# Side-chain replacements in a minibinder for inosine triphosphate pyrophosphatase

The target is inosine triphosphate pyrophosphatase from *Batrachochytrium dendrobatidis*.

Target sequence: MQSVVFVTGNANKLREVQDIVGNALPMLTCHQLDLPELQGTTQTVSIHKAKTAAAILKTPVLIEDTSLGFVALNGLPGPYIKWFMESVGHVGLNAMLHGFDDKSAFALCTFAYCEPGHDPILFEGRTDGLIVHPRGPAGFGWDPIFQPCGFTTTYAEMDKDLKNSISHRYKALALVKEFFQSKSDLALHS

Starting binder sequence: SRYKRFLSMSKKEKRSVVSAFKLMRKLLAKQGHDFEEQYTTNGGDAPDNAATYKAVMATEAEFDAE

Folding the sequences together gives this model.
Amino acid sequence: MQSVVFVTGNANKLREVQDIVGNALPMLTCHQLDLPELQGTTQTVSIHKAKTAAAILKTPVLIEDTSLGFVALNGLPGPYIKWFMESVGHVGLNAMLHGFDDKSAFALCTFAYCEPGHDPILFEGRTDGLIVHPRGPAGFGWDPIFQPCGFTTTYAEMDKDLKNSISHRYKALALVKEFFQSKSDLALHS
Amino acid sequence: SRYKRFLSMSKKEKRSVVSAFKLMRKLLAKQGHDFEEQYTTNGGDAPDNAATYKAVMATEAEFDAE
């Protein structure tokens, strides 16, 4: 199997990726890079990050970007959600929606796989939901304020296996897993 | 439309929207990003968002003058 570097500094994301993927993805290291944040969609940002990381590390890389879009705010904070969480927390994020009846939101996960010198391949997963007052254990970002459609619990209140069967990250990783399994199958027949 | 909805809001609701836009502007600017550009030019509803942004900024100016 080809070695791939997962470029992240988030231990919770790393654990969640490992739990979902199991042995389907060869992960050599968890490596943090200070990559520029560009204006644009999550897709555009992910493409640039993956190309930059692959060029720096000179090895195949996997980049993950998470966004949380508020429909009332035209999809913002979007890819900037980490900065907003750090600045205003769960209560502050709810306060941003106080003037709106529409509390709908969408969680978007984008994985970008990039071999040095090649165009990245994107894998996207989306889960729609509502922004609610925080419920459940803190410690994983905005999970306490995101209630996915079809459920009465937030991500933070959900059993881990249930979350990992319906989340934006699971949906994106299912595509990543399928890609690497297909790549492995082709290598066996060549 | 988002514009028409903003115009019909109560004064209390409008203050909340103004505060949210101030916060978005402040936090994005700290990272070198322009909230007006992101909000008004992204997506298929750009004209509605541009009208909404202008209305919110005018309302902010009214509140600042109080």

All structures and binding outcomes here are computed predictions, not measurements.

## H33->N

What does H33->N do to predicted binding? Nothing meaningful, so the starting design stays.

The binder's loop residue H33 rests against target L38, Q39, Y80 and W83. The smaller asparagine keeps only Q39 and Y80, but binder L27 and K30 now reach W83, which may compensate.

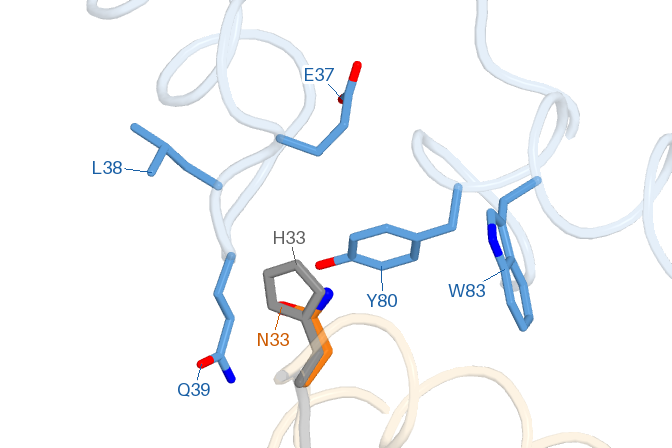
H33->N near target E37, L38, Q39, Y80 and W83, with the old side chain gray, the new one orange and target residues blue. Throughout, dashed lines are the polar contacts of just the one model drawn; the text counts only contacts that most of the models share.

## H33->I + E37->K + Y39->Q

What should we expect from H33->I + E37->K + Y39->Q? Weaker predicted binding than the starting design.

This mutant cannot be placed reliably on the target. It changes the binder's loop histidine, reverses a peripheral charge in helix 3, and removes a tyrosine ring that lay against target L73, N74 and L76. Losing ring contacts may hurt, but no single replacement can be blamed.

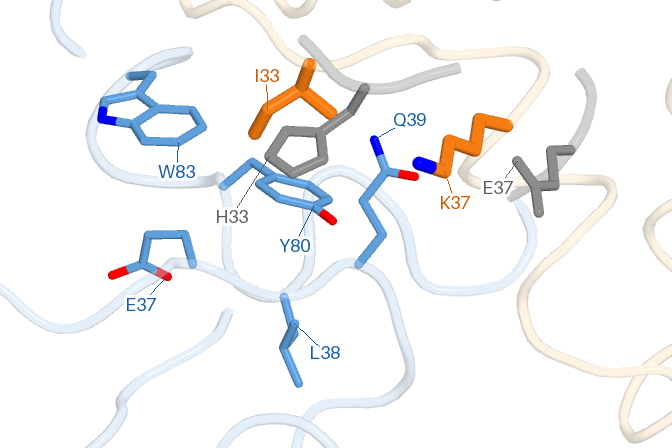
Binder replacements H33->I + E37->K, with target E37, L38, Q39, Y80 and W83.

## Q31->F

Suppose we swap in Q31->F: is that an upgrade? No, the prediction is a wash.

Both side chains at this helix 2 position touch target W83. Pairing aromatic rings sounds attractive, but phenylalanine apparently offers little beyond glutamine here.

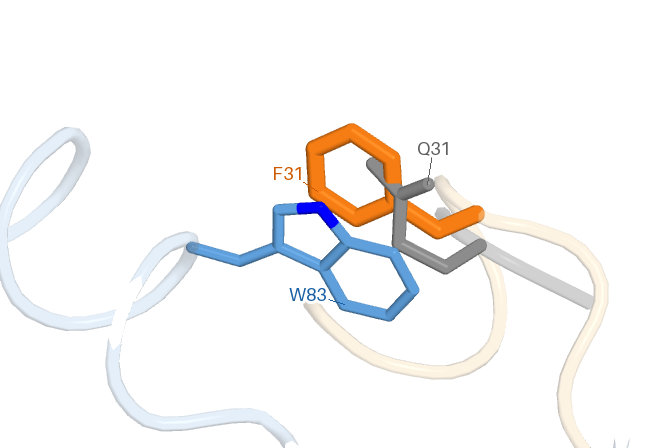
Q31->F beside target W83.

## M24->A + N42->S + M57->Q

Is M24->A + N42->S + M57->Q predicted to bind better or worse than the best design so far? About the same.

In binder helix 2, alanine keeps methionine's contacts with target L76 and F84 but loses M96. The new loop serine hydrogen-bonds to the backbone of target T41, while position 57 in helix 4 has no lasting contact either way. The binder also shifts, so gains and losses may cancel.

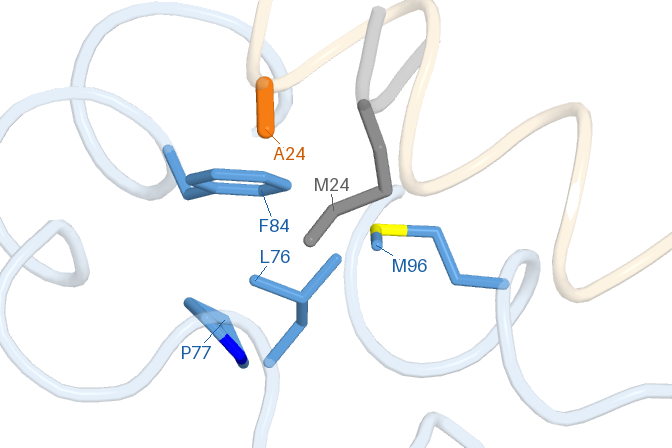
M24->A among target L76, P77, F84 and M96.

## Q38->D

How does predicted affinity respond to Q38->D? It falls sharply.

Binder Q38, in helix 3, hydrogen-bonds to target Q39 and Y80 and leans on the Y80 ring. With aspartate, no dependable binding arrangement emerges. This shorter, charged side chain cannot donate a hydrogen bond, and partly burying its charge may be costly.

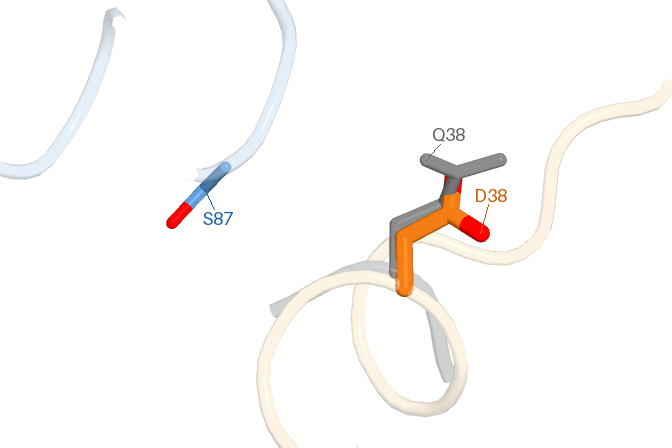
Q38->D with target S87, the old binder overlaid on the new pose.

## H33->Q + F35->I + N49->H

Is H33->Q + F35->I + N49->H predicted to bind less well than the best design so far? Yes, less well.

Beforehand, the binder's loop H33 touches the target patch around Y80 and W83, F35 in helix 3 covers target L76, and N49 in helix 4 hydrogen-bonds to target N74. The mutant's placement is uncertain, so we cannot tell which disturbance matters.

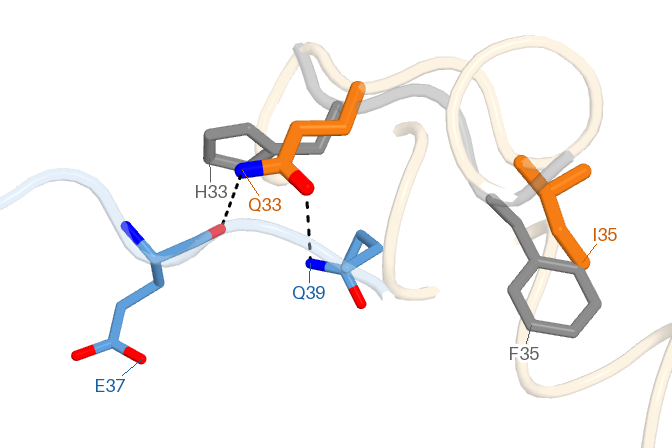
H33->Q + F35->I with target E37 and Q39, the old binder overlaid on the new pose.

## M24->L

What is the outcome of M24->L? A reduction in predicted binding, so we keep the starting design.

Binder M24 reaches from helix 2 toward target L76, F84 and M96. Leucine is also hydrophobic, yet leaves the binder without a convincing placement. Its branched shape may fit poorly where flexible methionine can adapt.

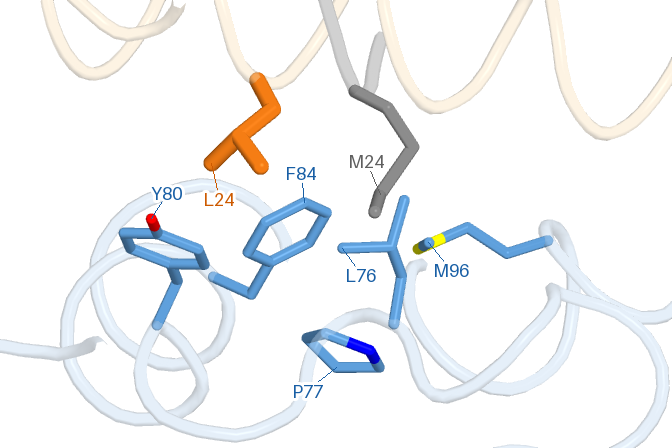
M24->L among target L76, P77, Y80, F84 and M96.

## Q31->R + Q38->S + A46->P

What effect should Q31->R + Q38->S + A46->P have? It is expected to enhance binding greatly, and this mutant becomes the best design so far.

Binder R31 keeps the contact with target W83, and arginine can interact favorably with an aromatic face. Binder S38 retains the hydrogen bond to target Q39, gives up Y80 and touches L76, suggesting that a small, neutral polar group fits. Position 46 in helix 4 has no stable contact before or after. The credit belongs to all three replacements as a set.

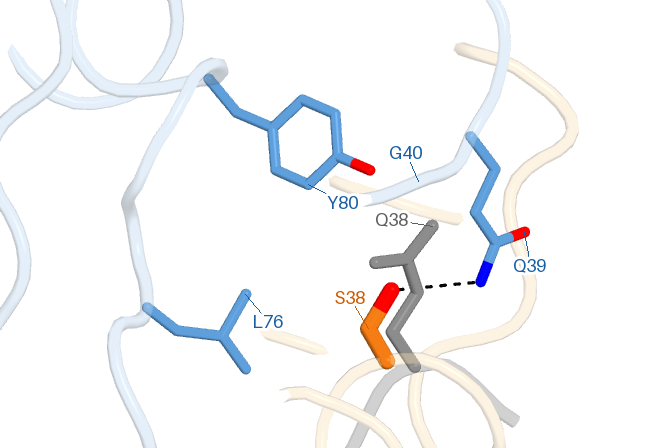
Q38->S with target Q39, G40, L76 and Y80.

## L28->Y

Would adding L28->Y be an upgrade? Yes, a predicted upgrade, and it is carried forward.

In binder helix 2, both leucine and tyrosine meet target Y80 and F84. Since the partners are unchanged, the larger ring probably fits this aromatic patch more fully.

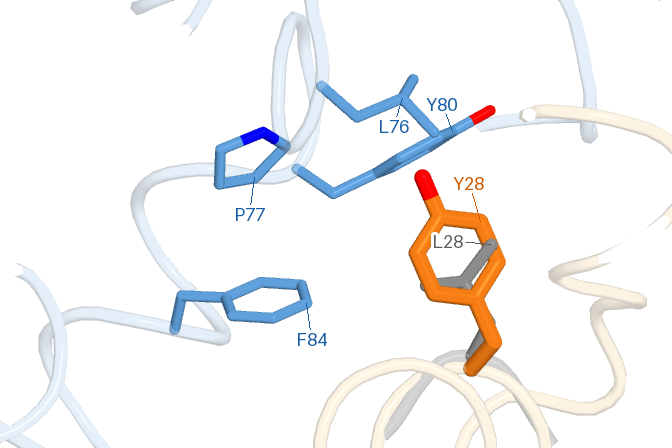
L28->Y with target L76, P77, Y80 and F84.

## P47->E

Does P47->E make modelled binding better or worse? Better, giving a new best design so far.

Neither residue at this helix 4 position holds a contact with the target, although binder R2 gains a hydrogen bond to target N74. Local contacts do not explain the gain, which may be indirect.

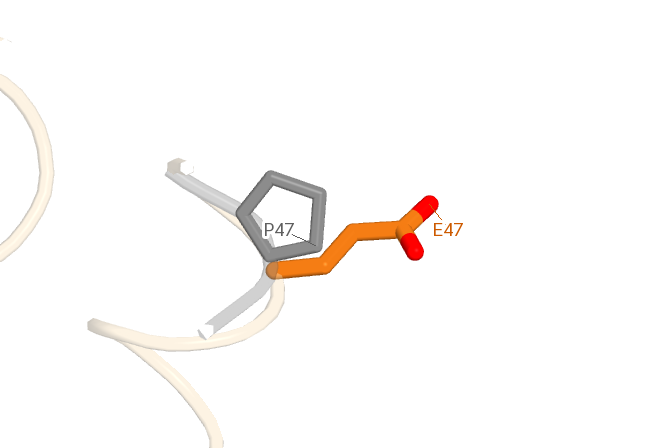
P47->E, with no target residue near enough to draw.

## N49->Q

What happens to predicted affinity with N49->Q? It holds steady, and the replacement is not kept.

By now, binder N49 in helix 4 only grazes target N74. The longer glutamine lies against it and forms a hydrogen bond, but binder R2 loses its own bond to that residue. Among other small changes, one bond may simply replace another.

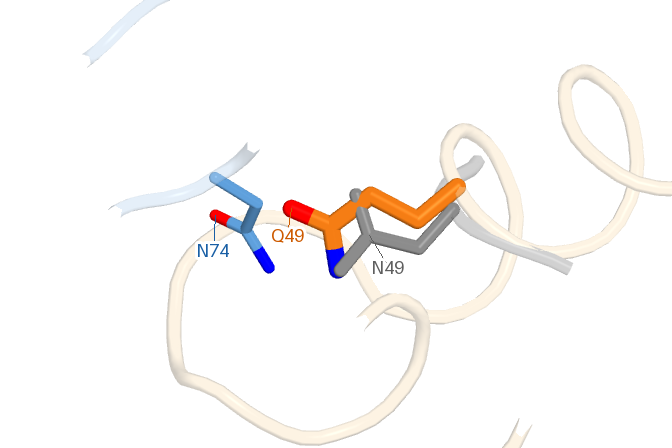
N49->Q beside target N74.

## L23->M

Is the L23->M mutant expected to bind less well? No, about as well, and leucine stays.

Binder L23 in helix 2 touches target V88 and M96. Methionine keeps only M96, while binder L27 picks up target V88 and releases S87. The packing seems redistributed without net benefit.

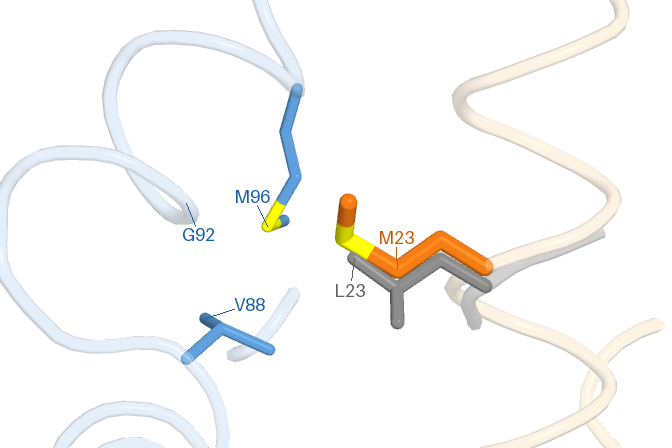
L23->M with target V88, G92 and M96.

## Y28->E

What comes of Y28->E? A drop in predicted binding, so tyrosine stays.

Glutamate still reaches from helix 2 to target Y80 and F84, but a carboxylate is probably a poorer partner for these rings than tyrosine or leucine. Contacts elsewhere also rearrange, with binder H33 losing target W83.

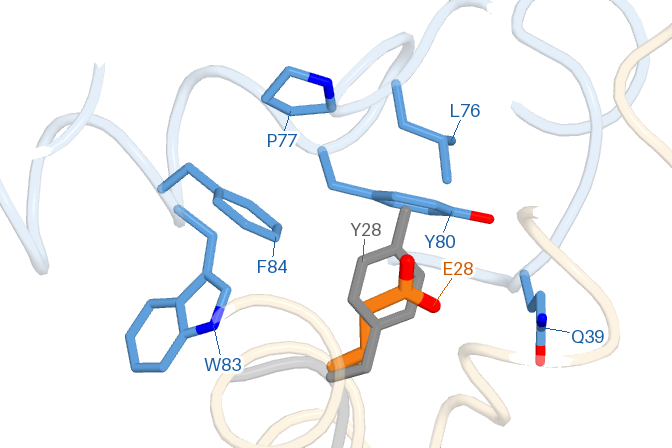
Y28->E with target Q39, L76, P77, Y80, W83 and F84.

## R2->T + M9->N + D34->S

What is the expected effect of R2->T + M9->N + D34->S? Predicted binding probably diminishes, and the mutant is set aside.

Binder R2 in helix 1 hydrogen-bonds to target N74 and the backbone of V71 and A72, all of which threonine loses. In the binder's loops, M9 rests on target F100 whereas N9 merely brushes G99, and position 34 keeps its backbone bond to target Q39. The first two replacements are plausible causes, though neither is tested alone.

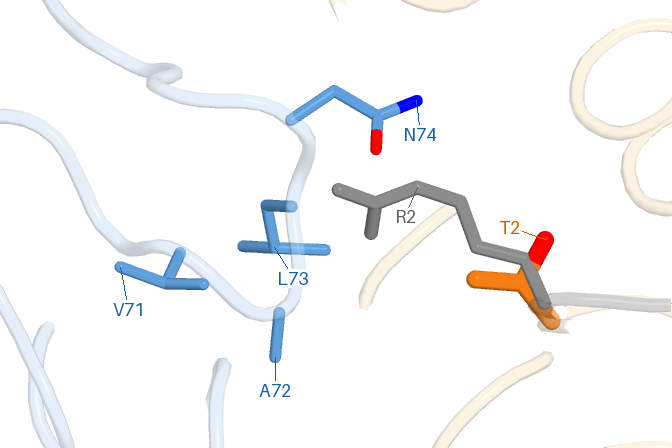
R2->T with target V71, A72, L73 and N74.

## M24->S

Suppose we introduce M24->S: does that help? No, predicted binding is about level, and methionine stays.

Binder M24 now touches target L73, L76, F84 and M96, while serine keeps only F84. Binder F21 picks up target L73, and binder E13 and S16 reach target G99, perhaps compensating. Taken with alanine and leucine, this suggests that the site tolerates a small side chain more readily than a bulky branched one.

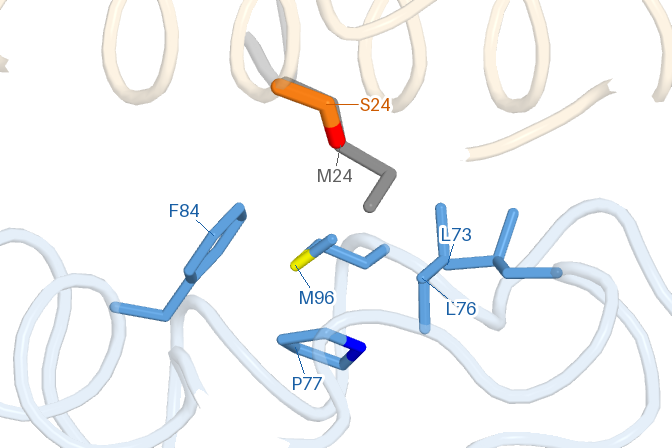
M24->S among target L73, L76, P77, F84 and M96.

## What does this target want from a binder?

The best design overall carries L28->Y + Q31->R + Q38->S + A46->P + P47->E. It is predicted to bind far better than the start, with a confidently modelled interface.

Final binder sequence: SRYKRFLSMSKKEKRSVVSAFKLMRKLYAKRGHDFEESYTTNGGDPEDNAATYKAVMATEAEFDAE

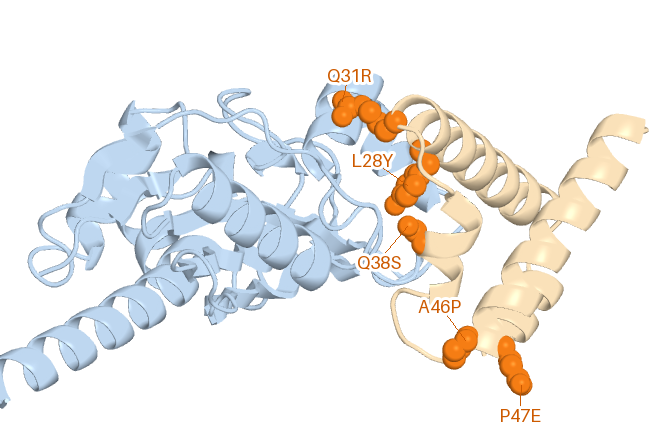
The final complex, with the target pale blue, the binder pale orange and side chains that differ from the start as orange spheres.

The predictions favor a largely hydrophobic face on binder helix 2, where A20, L23, M24, L27 and Y28 cover target L76, Y80, F84, V88 and M96. Tyrosine is the best residue tried at position 28. They also favor R31 against target W83 and a small, neutral S38 bonding to target Q39, supported only as a set with P46. Away from the interface, glutamate is preferred over proline at binder position 47.

Around this core, the predictions support keeping the binder rings H33, F35 and Y39, a long hydrogen-bond donor at position 2 and a hydrophobic side chain at 9. That evidence comes from combined replacements, and asparagine is tolerated at 33. They argue against aspartate at binder position 38, glutamate at 28 and leucine at 24.